Researcher: The target is a thioredoxin-like fold domain-containing protein from Thermoproteaceae.

Its sequence: MPDKWLIRDLRSVLERVDRVGLGFRAQNPRLLIIVFYDLHCPGCALLEDEAGDYLMELFREGKASLYFVDYPVHRGIEKLHAVFRCIYRRNPTAFLEVLRRHYEAYLSGKLSGEDAIAEASNDCVNEELQRIMEARSVAKELGAPGTPTVIIGNLVKNIGQGIFGYPGITRLMKTIEEFYVY

The starting 91-residue minibinder: MAKYRVQILMFFVSASAAKEVLEELKELAEKFGAVYEEESDEDGIFQAVKIEYEVKVSEEKVKELRKKVKEIAEKFKGSNIKEYYIFVRKL

Predicted complex (target, then binder):
């Protein structure tokens, strides 16, 4: 059963995601990469563990803009997502470090990754809870069936692909390369 | 001494082009006493491969290992290898 679909107006997708997502914006990116994530999703944890460094390197090389879009599908996780967004607001690099540590703890079975980074203010958390509701609405409008969902596309050609589930690092690499050279 | 993961991502021009490079990477893993794993996708025009080393060595030794991986990759860059990435993570 195919878990992939065509995106015919990638720039419109970028506009929607840029308003609600946690962006790592290259100056003149050829690629757009969007990861819809849930902090309790095993596939999301595996994606970050195997592909996180690679995706960030594409951003650092200026090849891609990279977005993380909250899609909390697990009951009760919205507050933790809000805390992570508060961390991003202060320092995007700190968000990446906390995300990596969270998913590492999840994969090792420690579950201490749910331990709140409880130092975000109530005002920030409340603001970010509203943003998470908007991000979830955008994910549904873009056709994401759940998490992880990855959108990959070529911004010059304005075409992309949505992928439901983590396809594995080598399949992901090939898809990205195909869009990059397209 | 610490445990390290060395993740090597490579795009080869073909599956046949990968064999020579992977043999050299396997030999290098043996020299450093590394656990060697590989995963590949051969669908399409080129082959994408992940190679992972897991090794327990000094920080100095893992830097040497990274350098040797890069030396192998650069030897084949522009012929067998289209692109490569090397990531080192302390476990």
């Amino acid at each position: 059963m195919p878990d992939k679909w065509l995106i015919r107006d990638l720039r419109s997708v970028l506009e929607r995601v840029d308003r609600v997502g946690l962006g790592f914006r290259a100056q003149n990116p050829r690629l757009l990469i969007i990861v819809f994530y849930d902090l309790h999703c095993p596939g999301c944890a595996l994606l970050e563990d195997e592909a996180g460094d690679y995706l960030m390197e594409l951003f650092r090389e200026g090849k891609a803009s990279l977005y993380f879009v909250d899609y909390p599908v697990h009951r009760g996780i919205e507050k933790l997502h809000a805390v992570f967004r508060c961390i991003y607001r202060r320092n995007p690099t700190a968000f990446l470090e906390v995300l990596r540590r969270h998913y590492e703890a999840y994969l090792s079975g420690k579950l201490s990754g749910e331990d709140a980074i409880a130092e975000a203010s109530n005002d920030c958390v409340n603001e970010e809870l509203q943003r998470i509701m908007e991000a979830r609405s955008v994910a549904k409008e873009l056709g994401a069936p759940g998490t992880p969902t990855v959108i990959i596309g070529n911004l010059v050609k304005n075409i992309g692909q949505g992928i439901f589930g983590y396809p594995g690092i080598t399949r992901l690499m090939k898809t990205i390369e195909e869009f990059y050279v397209y | 001494m610490a445990k390290y993961r060395v993740q090597i991502l490579m795009f080869f021009v073909s599956a046949s082009a990968a064999k020579e490079v992977l043999e050299e990477l396997k030999e290098l893993a043996e020299k450093f006493g590394a656990v060697y794993e590989e995963e590949s996708d051969e669908d399409g025009i080129f082959q994408a491969v992940k190679i992972e080393y897991e090794v327990k060595v000094s920080e100095e030794k893992v830097k040497e290992l990274r350098k040797k991986v890069k030396e192998i990759a650069e030897k084949f860059k522009g012929s067998n290898i289209k692109e490569y990435y090397i990531f080192v993570r302390k476990l």

What is the site like?

Modeller: It is mostly helical. Target Y54, I169 and M173 form a hydrophobic patch, bordered by acidic D49, E50, D53, E57 and E177, and basic R171 and K174. The binder covers it with four strands and a loop. These structures and all binding effects, however plausible, are computed rather than measured.

Researcher: With the starting binder as the baseline, how does binding shift, if at all, with the mutation S16E?

Modeller: Predicted binding hardly shifts, so the baseline stays. Neither serine nor glutamate at this loop position makes lasting contact with the target.

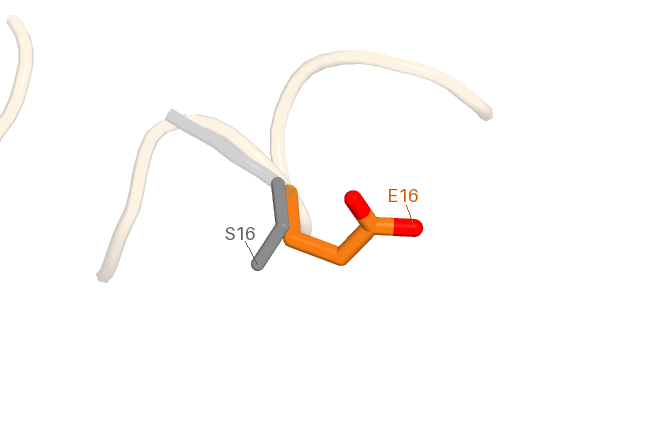
S16E is shown with the old side chain gray and the new orange; target residues, otherwise blue, are too distant to appear. Each close-up shows one of several predicted models, with close polar atoms joined by dashes; the text counts only contacts that most of the models share.

Researcher: Does the F11L candidate bind more tightly than the baseline?

Modeller: Yes, it is predicted to, and it becomes the baseline. On strand 1, leucine rests against target M173 and E177 as phenylalanine does, while binder K82 gains packing against E177. The smaller hydrophobic side chain may simply fit better.

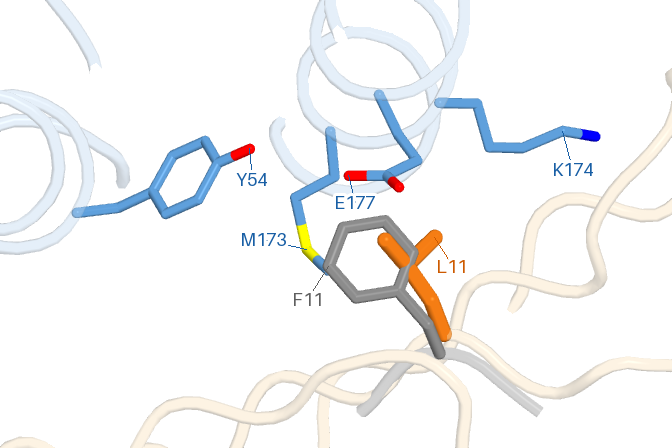
F11L is shown with target Y54, M173, K174 and E177.

Researcher: Where does L11K stand relative to that baseline?

Modeller: Far behind in predicted binding. No reliable bound arrangement emerges. Putting a charge where leucine meets target M173 is probably costly, even with acidic E177 nearby.

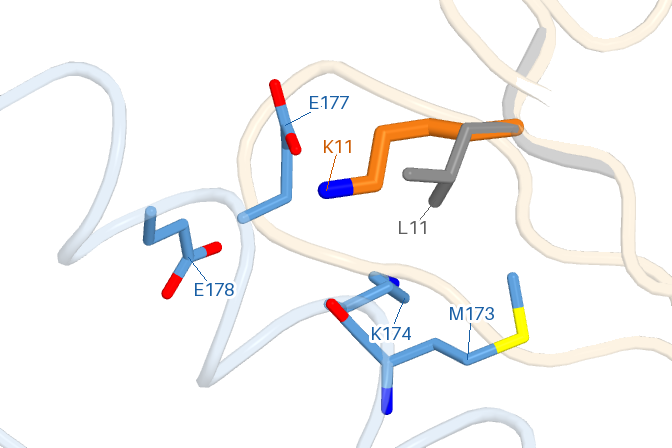
L11K is overlaid on the earlier pose, beside target M173, K174, E177 and E178.

Researcher: Would R89N be expected to raise or lower binding?

Modeller: Lower it, most likely. This strand 4 arginine forms salt bridges with target D49, D53 and E104 and hydrogen-bonds to the D49 backbone. Asparagine only grazes D53 and R100, apparently lacking the reach and charge for this acidic cluster.

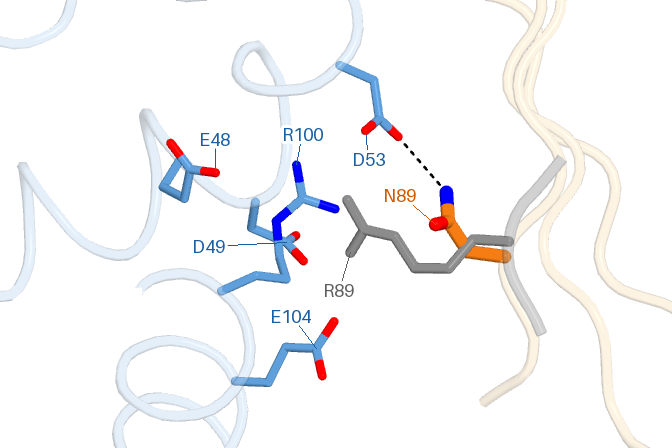
R89N is shown with target D49, D53, R100 and E104.

Researcher: Before I order D43E+A48S+Y85Q, does it hurt binding?

Modeller: Yes, predicted binding suffers. Binder E43 keeps the loop's salt bridge to target R171, and S48 on strand 3 adds a hydrogen bond to the target's T170 backbone. On strand 4, however, Q85 loses tyrosine's packing against target Y54. That may outweigh the gain, though the mutations aren't separated.

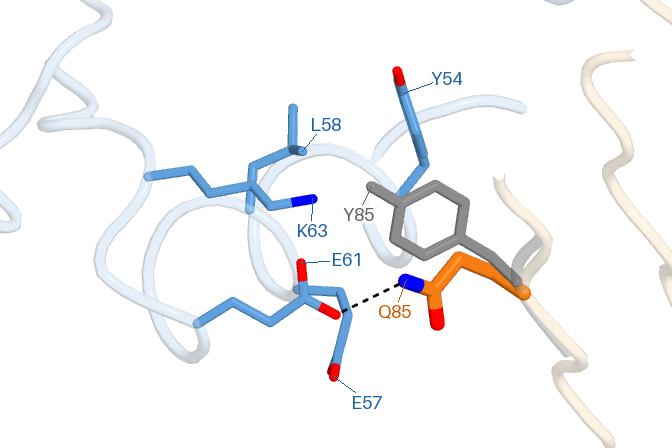
Y85Q is shown with target Y54, E57, E61 and K63.

Researcher: Would you keep D41E or drop it?

Modeller: Either way; computed binding is about the same, so D41 stays. Glutamate on strand 2 retains the salt bridge to target R171 but loses the one to K174, suggesting some latitude here.

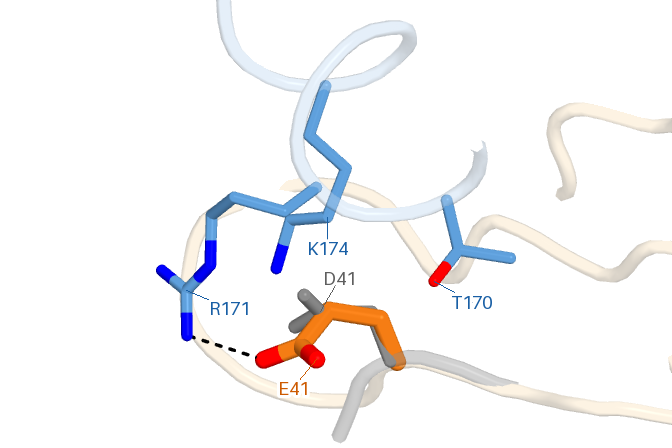
D41E is shown with target T170, R171 and K174.

Researcher: How does binding shift with L9F+V49Y+Y85R?

Modeller: Sharply downward, in the prediction. Binder F9 on strand 1 loses leucine's contact with target Y54, while Y49 on strand 3 remains peripheral. Binder R85 pairs with target E57 and E61 but sits near positive K63. Binder R5 and Q7 also release target D49 and E50, perhaps because the sheet sits differently.

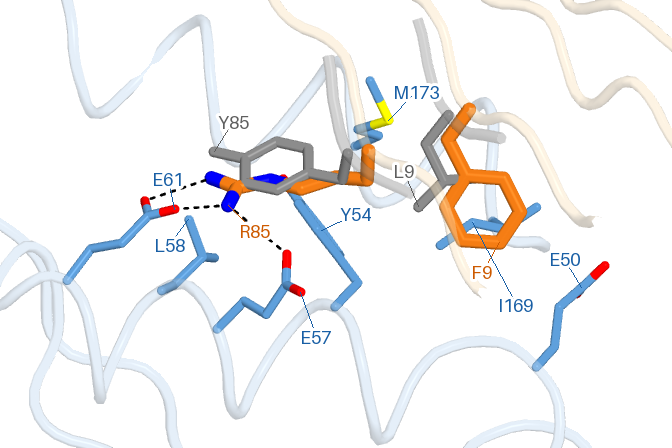
Y85R and L9F are shown with target Y54, E57, E61, I169 and M173.

Researcher: Does S40A+E54D+Y85R bind more tightly than the baseline?

Modeller: No, modelled binding is weaker. Binder strand positions 40 and 54 have little or no target contact before or after. R85 again gains salt bridges while approaching target K63, and binder R5 again releases D49. The shared Y85R is a suspect, though not isolated.

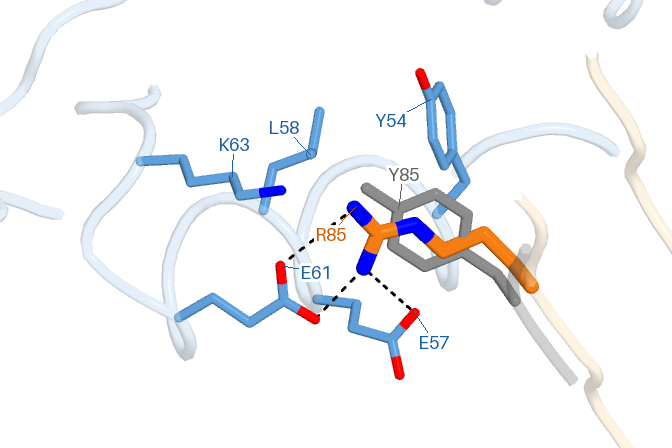
Y85R is shown with target Y54, E57, E61 and K63.

Researcher: Where does D43W stand against the baseline?

Modeller: Far behind, by prediction, with no dependable placement on the target. The loop's aspartate pairs with target R171, and its backbone hydrogen-bonds to K174. Tryptophan is plausibly too bulky for this polar spot.

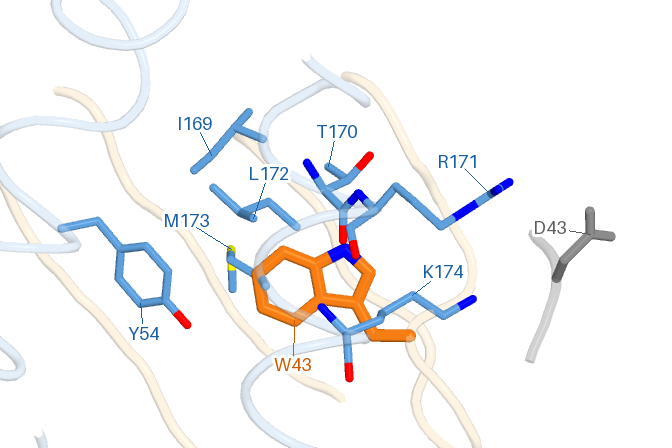
D43W is overlaid on the earlier pose, near target T170, R171 and K174.

Researcher: Would D43E+K50V+F87R raise or lower binding?

Modeller: It is expected to lower it greatly, and its docking is uncertain. In the baseline, binder K50 on strand 3 pairs with target E50, and F87 on strand 4 lies against target D53, Y54 and E57. Losing that ring may matter, but the blame can't be divided.

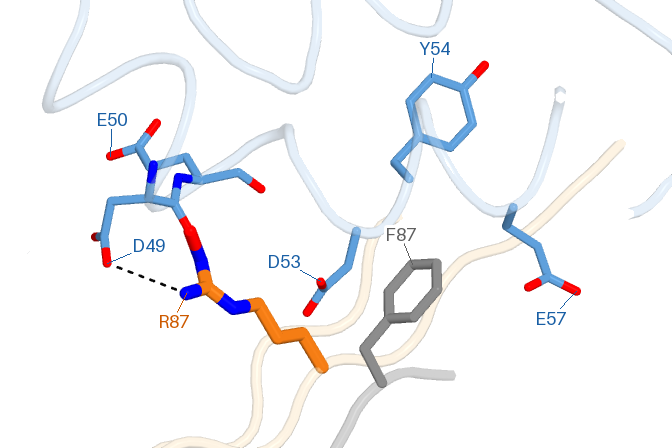
F87R is shown with target D53, Y54 and E57.

Researcher: Before R5N+E39Q+K50M goes on the order sheet, does it hurt?

Modeller: Yes, predicted binding suffers badly, and the binder sits differently. Strand 1 loses R5's bonds to target D49, Q39 on strand 2 has no stable partner, and M50 trades the salt bridge with target E50 for a glancing contact with V98. Those positive charges together may help orient the binder.

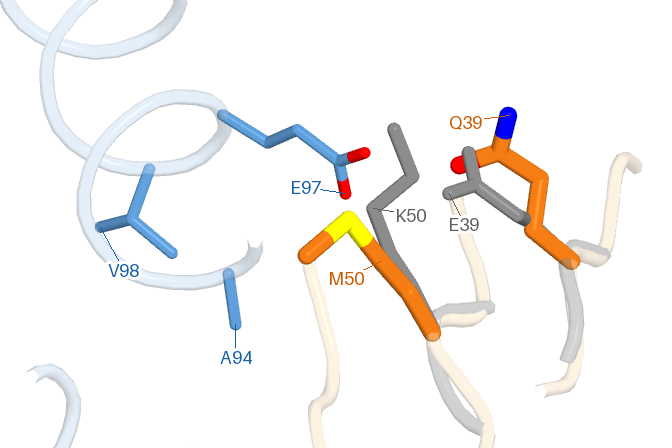
K50M and E39Q are shown near target A94, E97 and V98, with the old binder overlaid on the new pose.

Researcher: Keep or drop R5L+L9Y+F46L?

Modeller: Drop it; computed binding is far worse, with no convincing complex. The mutations remove a charge facing target D49, add a hydroxyl at the hydrophobic patch, and take away the loop's ring against target E177. Any could contribute.

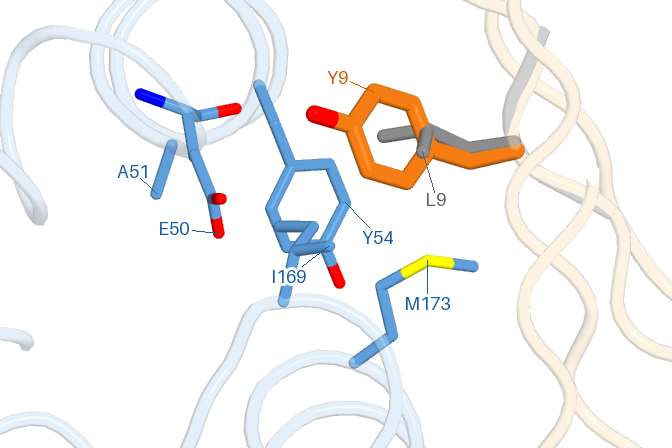
L9Y is overlaid on the earlier pose, beside target Y54, I169 and M173.

Researcher: Does binding shift with Q7E+K82I+E83Q?

Modeller: It is predicted to shift downward. On strand 1, binder E7 loses glutamine's hydrogen bond to the target's E50 backbone, possibly through charge repulsion. On strand 4, I82 and Q83 give up salt bridges to target E177 and K63, although Q83 now touches E177. Binder R5 and K50 lose their salt bridges too.

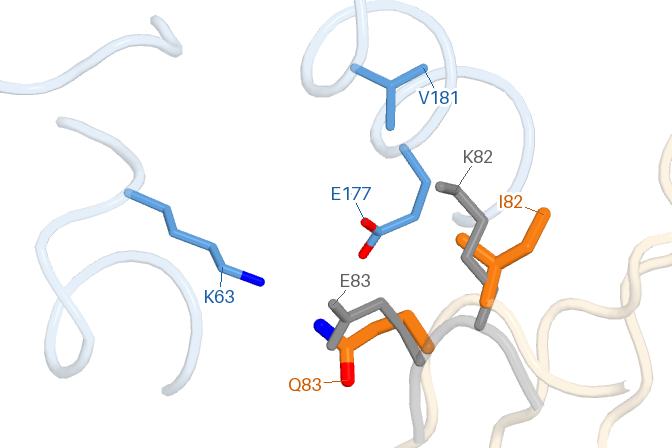
E83Q and K82I are shown with target K63, E177 and V181.

Researcher: Does E39R+F46M+F87Y bind more tightly?

Modeller: No, predicted binding is much weaker. Binder R39 pairs with target D49, while R5 and Q7 lose their holds. Binder M46 loses target E177, and Y87 keeps D53 but leaves Y54 and E57. The new salt bridge seems a poor exchange for that packing.

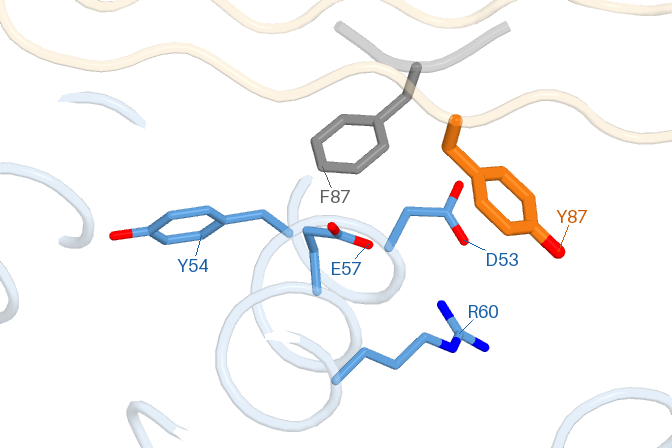
F87Y is shown with target D53, Y54, E57 and R60.

Researcher: Where does A18S+D43S+K50A stand?

Modeller: Ahead in predicted binding, so it becomes the baseline. Binder S43 replaces a salt bridge with hydrogen bonds to target R171 and K174. Binder A50 gives up the pairing with target E50, while E39 gains a hydrogen bond and packing with T170. S18, on helix 1, is off the interface. Smaller side chains may let the sheet settle better, but no single mutation can take credit.

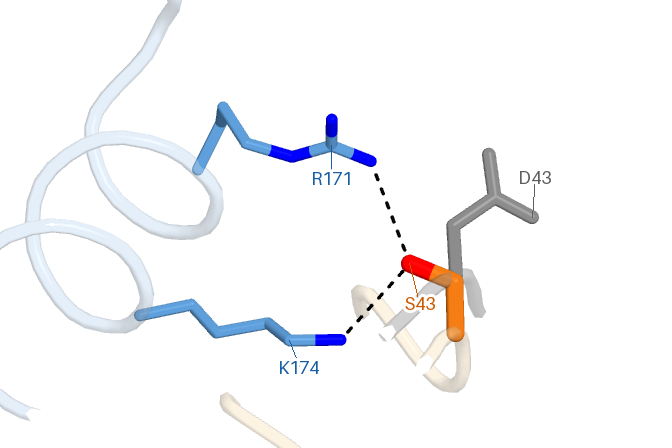
D43S is shown with target R171 and K174.

Researcher: Would A29G+F32Y+S79P be expected to raise or lower binding?

Modeller: Neither, most likely, so the baseline stays. Binder positions 29 and 32 on helix 1, and 79 in a loop, make no persistent target contact in either form.

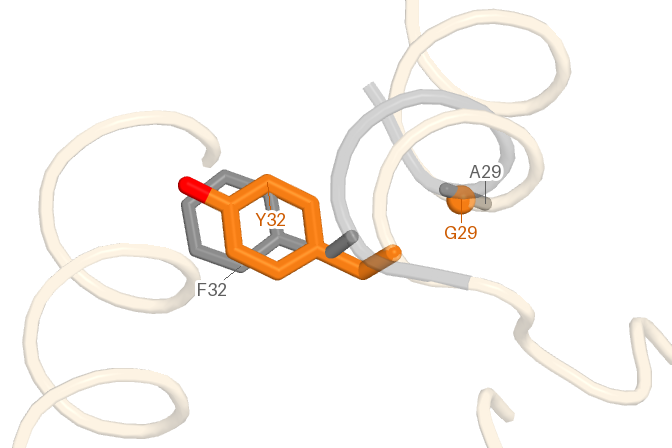
A29G and F32Y are shown with no target residue near enough to draw.

Researcher: Before I order E39Q+D41W+Y85H, does it hurt binding?

Modeller: Yes, severely, according to the prediction, which finds no trustworthy binding mode. In the baseline, binder E39 bonds to target T170, D41 pairs with R171 and K174, and Y85 meets Y54, E57 and E61. Disturbing all three probably removes too much support.

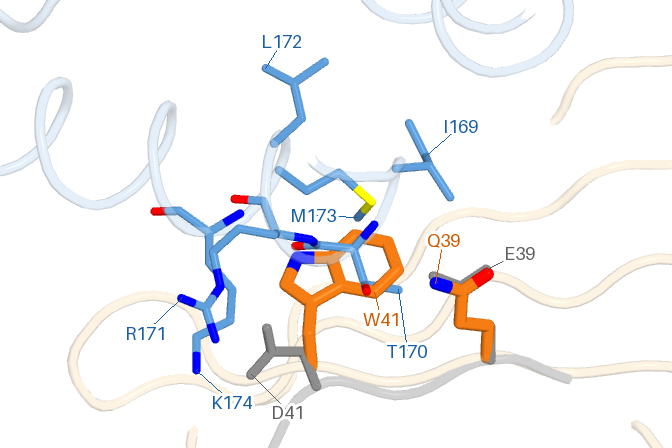
D41W and E39Q are overlaid on the earlier pose, near target T170, R171 and K174.

Researcher: Which design is best overall?

Modeller: The one carrying F11L+A18S+D43S+K50A, predicted to bind better than the start, with a confidently modelled interface.

Its sequence: MAKYRVQILMLFVSASASKEVLEELKELAEKFGAVYEEESDESGIFQAVAIEYEVKVSEEKVKELRKKVKEIAEKFKGSNIKEYYIFVRKL

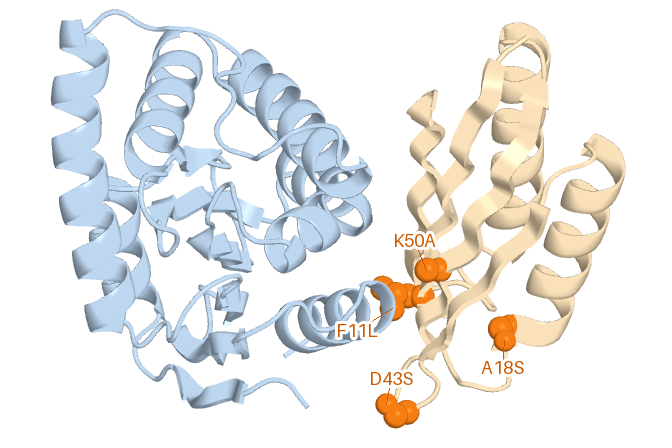
The final complex is shown with the target pale blue, the binder pale orange and side chains changed from the start as orange spheres.

Researcher: What does this target want from a binder?

Modeller: The predictions favor a hydrophobic centre: binder L9 and L11 against target M173 and its neighbours, with aromatic Y85 and F87 over target Y54 and E57.

Around it, they favor complementary polar groups. Binder R89, supported by R5 and Q7, holds the acidic edge around target D49, while binder K82 pairs with E177, which F46 also covers. Target R171 and K174 suit an acid at binder position 41 and a small polar residue at 43. The best combination has serine there, alanine at 50, and E39 bonding to target T170.

They disfavor lysine at 11, tryptophan at 43 and a short neutral residue at 89. Replacing R5, L9, F46, Y85 or F87 also looks risky, though that evidence comes only from combined mutations. Extra salt bridges are no guarantee of improvement, and candidates changed only away from the interface leave predicted binding about level.